Interviewer: What is the target?

Designer: S-adenosylmethionine decarboxylase from Bacteroidota, an enzyme of polyamine synthesis. The sequence may be just one domain.

Interviewer: The target reads: MVANLAVTDLSKLTGFESFKNFIDMLVDQHNLCKVGEVYHDFQNGGYTGVVCLTESHLSIHTWPENQYLTFDVFLSNHLKDNRPVTRLLYQRVKEYFKATVLFEQIIDR

The starting minibinder, 85 residues long, reads: MSEVYTAKNKDGEISVHVLRKDDSVFFVGLEIDLKEDMLKGELFAYARIENGELKLIAIEETRRASPREREVFEKVMEEYARRLQ

Modelled complex:
């Protein structure tokens, strides 16, 4: 899943902590297993985040100056079908940002 | 459990994060332009530990990686695999 999202509320596009807390809540709510994560704040307030789950990962990049973010969810089906997790994460992220979809594409691996 | 390997030059900073829980191992490579304060490249790899060996399952280039980022990323994966015996 690859998506470009437009966002009018800039508060969630600046600083990664709110997004991190949101993802941690999803992990807990759905009994997912977080292997690790990487976040980096940029001087313009935007951020990059990568969160790794058992066989899948998400990547987010925000551009507050453009009211925009990119969101990617990649999965491996080595142990199990992770498509439900991918769909869950993407739907909840769209709701979190109250985003308008500019582009989305399902990439099946 | 996490480890970070960092390489800096005039073009920026490359970090490779090794993230592991149980038998799942992820490698996350980021190259950041320190002058422009922006993400230049992003690499990702998912691997599993099977019988004490690292088995690479997937590699993704989520943002075009420089040759130097690729080199650092690959060296970190190779070194990690050697330490598993």

Where is the site?

Designer: On the target's strands and neighboring loops, from hydrophobic V35, V38 and V50 to polar S59 and H61. All structures and outcomes here are computed, with a model's assessment of the interface standing in for an assay. Each design is compared with the incumbent, the best so far.

Interviewer: The first changes the binder's F to W at position 26 and R to F at position 63. What do the old residues touch?

Designer: F26, on strand 3, lies against the target's V35 and C52 through S56; loop residue R63 grazes its H61 and W63. The design is predicted to bind better and becomes the incumbent. W26 reaches the target's H57 and F74 and hydrogen-bonds to the L53 backbone, which phenylalanine's side chain cannot do. That may help, though F63, without a steady contact, could also contribute.

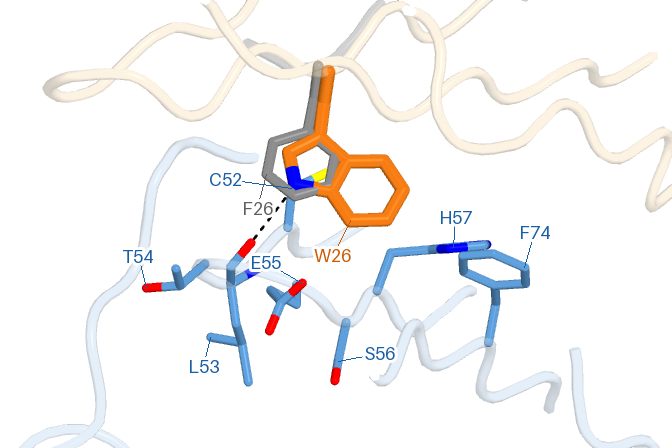
F to W at position 26 near target C52 through H57 and F74, with the old side chain gray, the new orange and the target blue. These views use one predicted model apiece and draw its polar contacts as dashes; the text goes by what most predictions agree on, which may be fewer bonds.

Interviewer: What about I to F at position 57 and E to K at position 60?

Designer: On strand 5, I57 touches the target's H78, while E60 meets its F74 and began salt-bridged to its R109. The modelled interface deteriorates sharply, with no reliable placement of the binder. Lysine might repel R109, but the bulkier F57 is also a suspect.

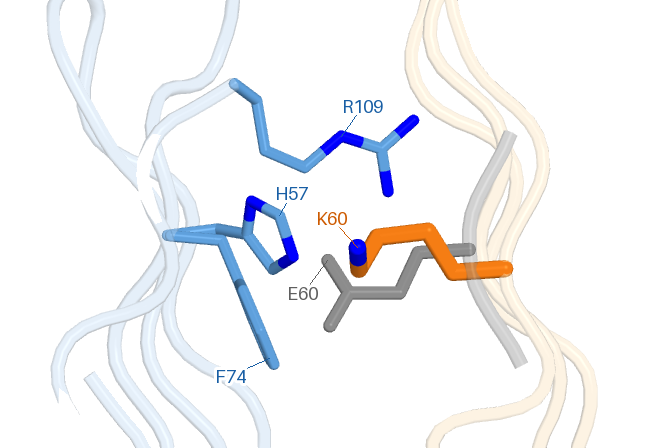
E to K at position 60, with target H57, F74 and R109.

Interviewer: Take L to Y at position 19, R to M at position 20, F to Q at position 44 and Y to W at position 46.

Designer: On strand 2, L19 contacts the target's G36 and C52, and R20 skims V35. On strand 4, F44 covers target V50, H57 and S59; Y46 meets T54, E55 and S76. Predicted binding is far worse. Y19 and Q44 form new hydrogen bonds, but Y19 leaves C52 and W46 loses its predecessor's bond to the T54 backbone. Polar gains may not repay the lost fit.

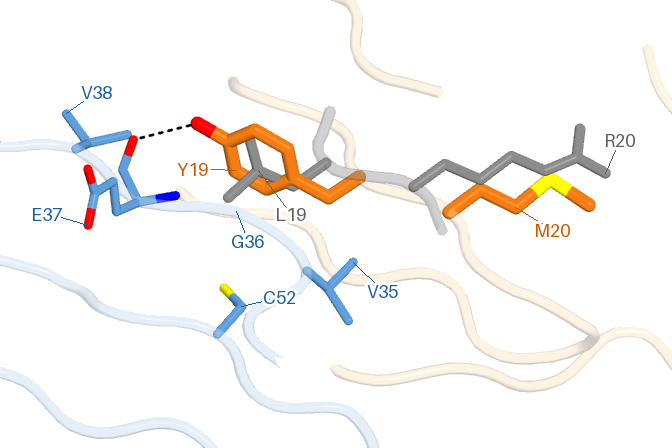
L to Y at position 19 and R to M at position 20, with target V35 through V38 and C52.

Interviewer: And L to A at position 19 with S to H at position 24?

Designer: L19 rests against the target's G36 and C52, and S24 hydrogen-bonds to its T54 backbone. By the model, this design is much less likely to bind, and its position is uncertain. Alanine may leave a gap, or histidine may crowd the target's loop.

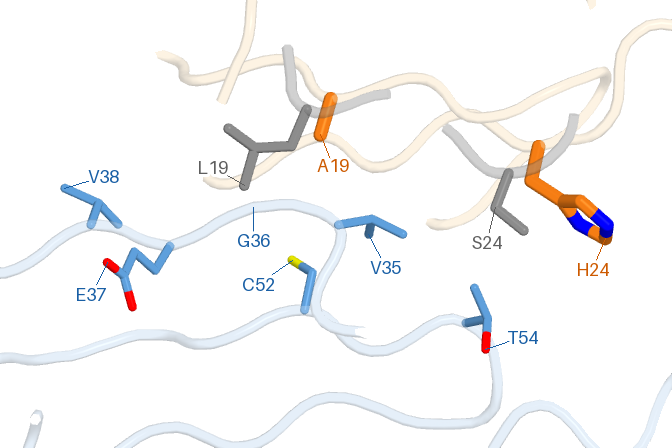
L to A at position 19 and S to H at position 24, with target V35 through V38, C52 and T54.

Interviewer: How about S to V at position 24 and W to F at position 26?

Designer: S24 and W26 bond to the target's backbone at T54 and L53, respectively. Predicted binding is essentially unchanged, and the incumbent stays. Both bonds go, but F26 still covers target V35 and C52, and the binder's V28 and L39 gain hydrophobic contacts. Neither bond seems indispensable here.

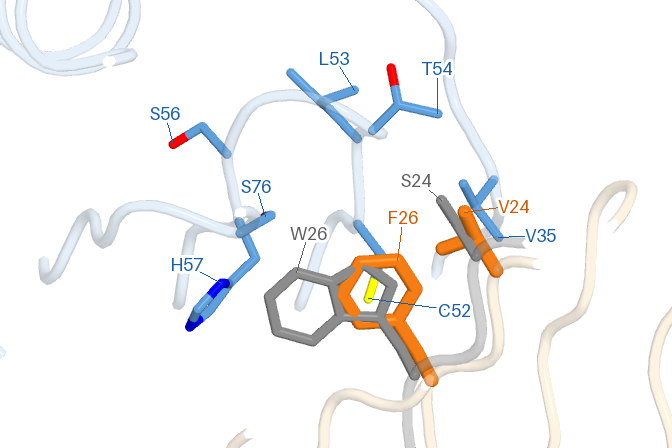
W to F at position 26 and S to V at position 24, with target V35, C52 through T54, S56, H57 and S76.

Interviewer: Consider E to T at position 42, Y to R at position 46, I to D at position 57 and T to E at position 62.

Designer: The binder's E42 hydrogen-bonds to target S59 and H61, while loop residue T62 only brushes that area. Y46 meets target T54, E55 and S76, and I57 meets H78. The modelled interface improves, so these changes are kept. T42 and D57 have no lasting contacts, but E62 takes over the bonds to S59 and H61, lying near the target's acidic D72 as E42 did. R46 bonds to S76 and lies against E55, whose charge plausibly suits it. No change earns sole credit.

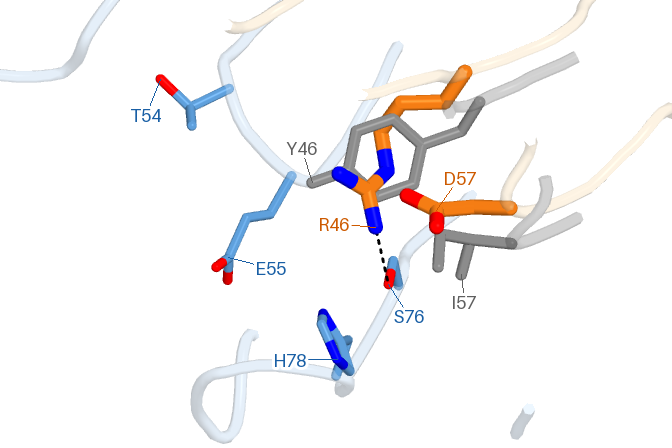
Y to R at position 46 and I to D at position 57, with target T54, E55, S76 and H78.

Interviewer: Now L to I at position 19, V to I at position 28, E to A at position 60 and E to D at position 62?

Designer: L19 spans the target's V35 through E37 and C52; V28 meets V38 and V50. E60 is now in loose contact, and E62 holds target S59 and H61. The design is predicted to bind far worse. I19 loses E37 and C52, although I28 reaches C52, and D62 bonds to target H57 instead. Even conservative changes seem to upset the fit.

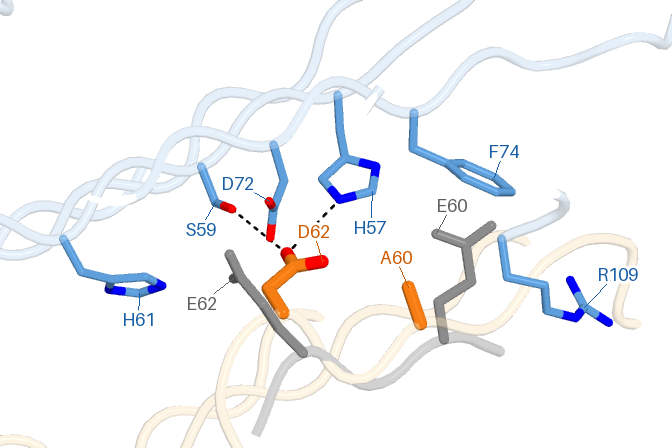
E to D at position 62 and E to A at position 60, with target H57, S59, H61, D72, F74 and R109.

Interviewer: Suppose we have L to E at position 19, R to Q at position 46, E to Y at position 62 and F to L at position 63.

Designer: L19 covers the target's G36 region, R46 meets its E55 and S76, and E62 and F63 both touch its H61. Modelled binding falls steeply, and no dependable arrangement emerges. Glutamate beside the target's V35 and E37 is one plausible cause among several.

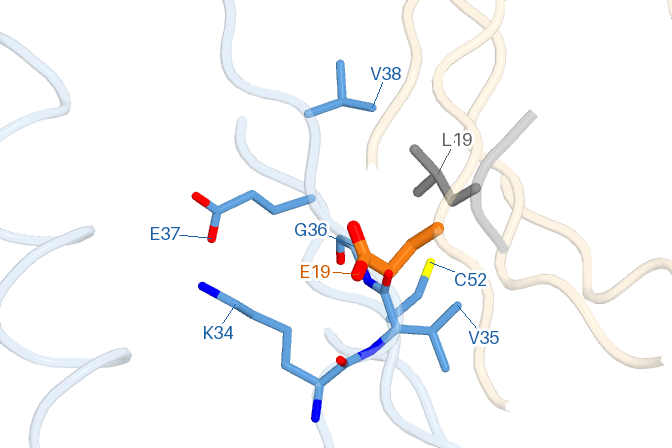
L to E at position 19, laid onto the earlier design's pose, with target K34 through V38 and C52.

Interviewer: What of R to Q at position 20, K to V at position 21, E to L at position 60 and E to D at position 62?

Designer: R20 skims the target's V35, K21 lies along C33 and V35, E60 grazes F74, and E62 bonds to S59 and H61. The model makes binding much less likely. L60 settles against target F74, but V21 loses C33 and D62 loses S59, perhaps because both are shorter.

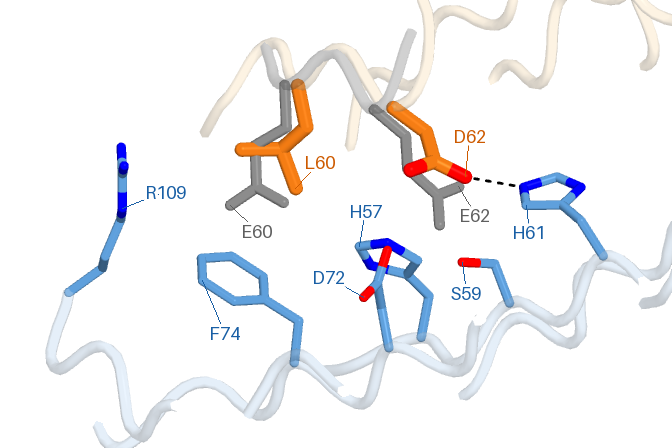
E to D at position 62 and E to L at position 60, with target H57, S59, H61, D72, F74 and R109.

Interviewer: And K to R at position 8 with A to F at position 58?

Designer: Neither old residue, on strands 1 and 5, consistently touches the target. Predicted binding is far worse. The new ones stay clear too, yet the binder's F44 loses target H57 and its R46 loses the bond to S76. The contacts don't explain how; the effect may be indirect.

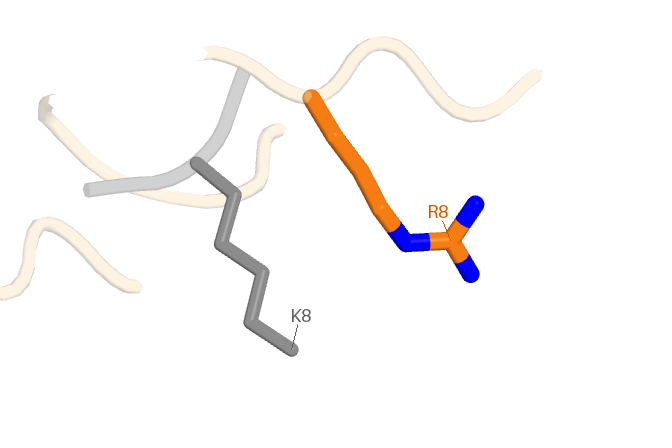
K to R at position 8, with the old binder laid onto the new pose and no target residue close enough to draw.

Interviewer: Then R to T at position 46 and F to H at position 63?

Designer: R46 engages the target's E55 and S76, and F63 leans on its H61. The modelled interface deteriorates badly. H63 keeps that contact, but T46 makes none that lasts, and the binder's W26 loses its backbone bond. Threonine is probably too short for this spot.

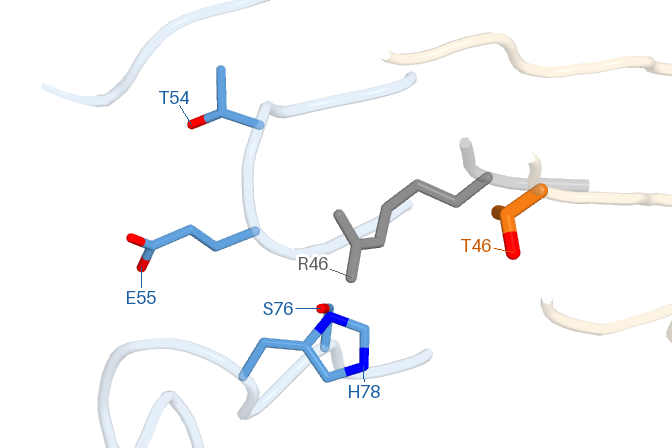
R to T at position 46, with target T54, E55, S76 and H78.

Interviewer: How about L to E at position 19, D to Y at position 37, M to I at position 38 and E to Q at position 62?

Designer: L19 covers the target's G36 region. On strand 4, D37 touches target F42 and bonds to the Q43 backbone, while M38 brushes F42. E62 holds S59 and H61. The design is much less likely to bind, by the model, which cannot place it convincingly. E19 is again suspect, as is losing D37's bond.

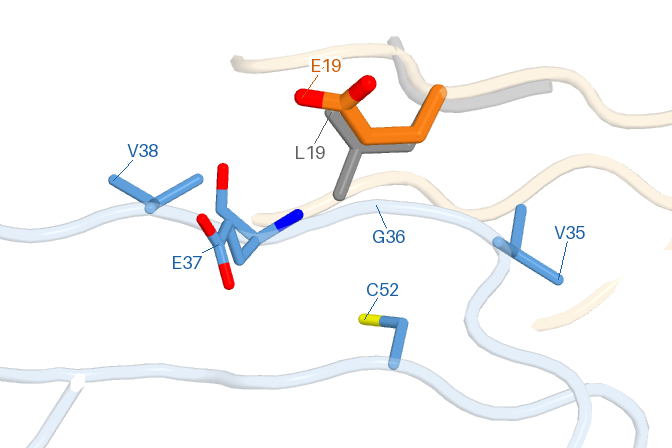
L to E at position 19, laid onto the earlier design's pose, with target V35 through V38 and C52.

Interviewer: What about R to M at position 46 with E to Q at position 62?

Designer: R46 meets the target's E55 and S76; E62 bonds to S59 and H61, near the like-charged D72. Predicted binding is worse. Q62 keeps both bonds and adds one to D72, whereas M46 has no stable partner. That points toward the loss of arginine, without proving it.

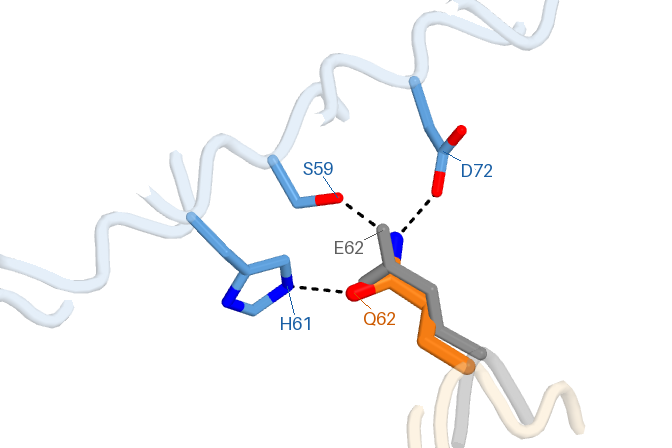
E to Q at position 62, with target S59, H61 and D72.

Interviewer: Take K to E at position 21, M to F at position 38, F to N at position 44 and R to K at position 46.

Designer: K21 lies along the target's C33 and V35, M38 brushes F42, F44 covers V50 and H57, and R46 meets E55 and S76. The modelled interface deteriorates severely, leaving no trustworthy placement. Asparagine may cover V50 poorly, but the cause is unresolved.

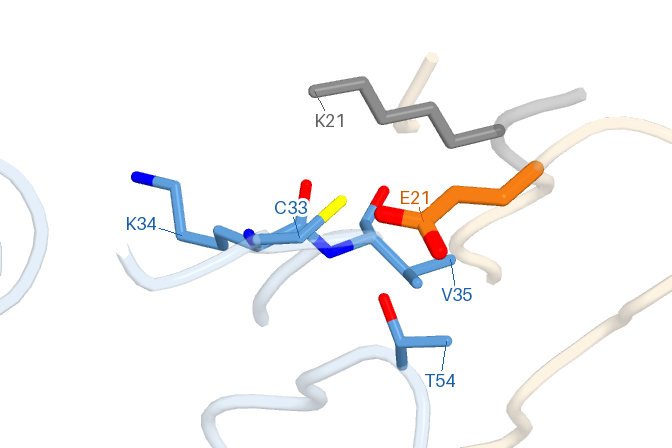
K to E at position 21, laid onto the earlier design's pose, with target C33 through V35 and T54.

Interviewer: And V to L at position 28 with L to I at position 39?

Designer: V28 sits against the target's V38 and V50, while L39 lightly meets its F42, T48 and H61. This one is predicted to bind far worse. L28 keeps its partners and I39 engages target H61 and W63, but the binder's W26 loses S56 and its backbone bond. The altered shapes may shift the binder's sheet.

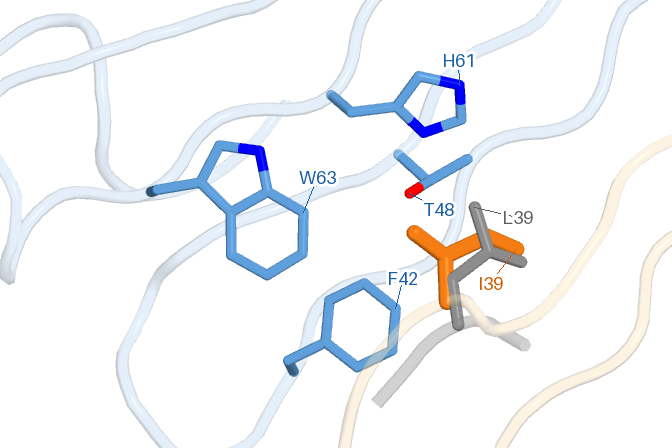
L to I at position 39, with target F42, T48, H61 and W63.

Interviewer: Consider W to F at position 26, R to Y at position 46, D to I at position 57 and E to S at position 62.

Designer: W26 bonds to the target's L53 backbone, R46 to S76, and E62 to S59 and H61; D57 has no regular partner. Binding becomes much less likely in the model. I57 regains target H78, but of those bonds only the one to H61 survives. F26, Y46 and I57 were tolerated earlier alongside the binder's E42, so lacking glutamate at both 42 and 62 may matter.

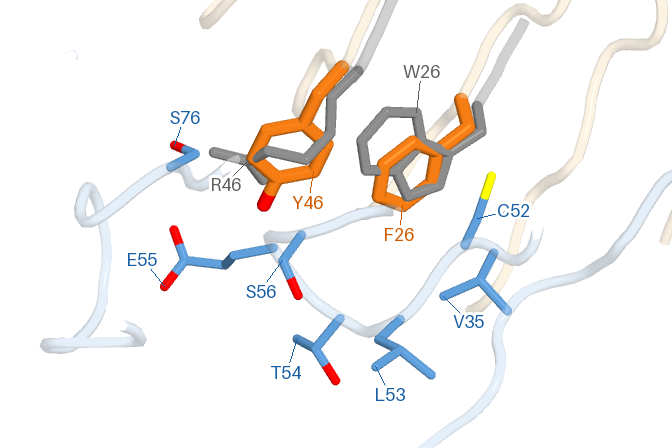
W to F at position 26 and R to Y at position 46, with target V35, C52 through S56 and S76.

Interviewer: What about S to V at position 24, M to E at position 38, F to I at position 44 and E to K at position 74?

Designer: S24 grazes the target's V35 and T54, M38 brushes F42, and F44 covers V50 and H57. The binder's E74, on its helix, makes no steady contact. The modelled interface improves, and this becomes the incumbent. The new residues keep much the same partners, so contacts don't explain the gain. Position 44 apparently needs no aromatic ring.

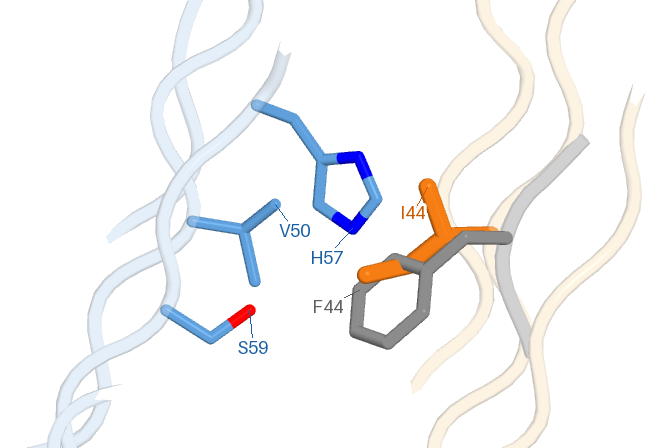
F to I at position 44, with target V50, H57 and S59.

Interviewer: Which design is best overall?

Designer: That one, with a confidently modelled interface and far better predicted binding than the start. It reads: MSEVYTAKNKDGEISVHVLRKDDVVWFVGLEIDLKEDELKGTLIARARIENGELKLDAIEEEFRASPREREVFKKVMEEYARRLQ

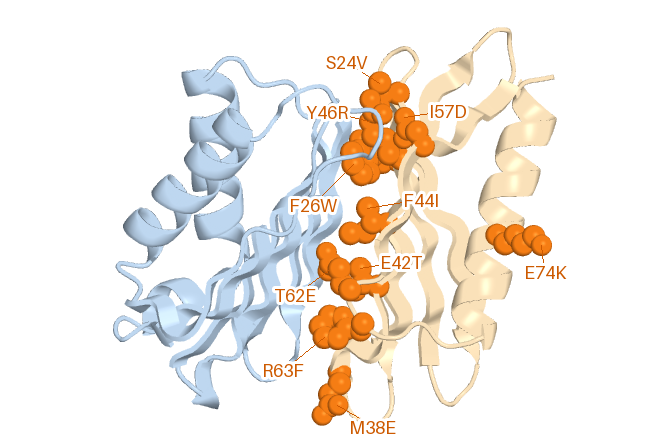
The final complex, target pale blue and binder pale orange, with side chains that differ from the start as orange spheres.

Interviewer: So what does this target want?

Designer: The predictions favor a closely fitted hydrophobic core on the binder: leucine at 19 over target G36 and C52, an aromatic at 26 over V35 and C52, valine at 28 against V38 and V50, and isoleucine or phenylalanine at 44 against V50 and H57. Around it, they favor K21 along target C33 and V35, D37 bonding to the Q43 backbone, arginine at 46 by the T54 loop, E60 near R109, and glutamate at 62 reaching S59 and H61.

They disfavor replacing the binder's L19, enlarging V28, putting polar residues at 44, shortening 46 or 62, and placing a positive charge at 60. Those changes all came with others, so each warning is an inference.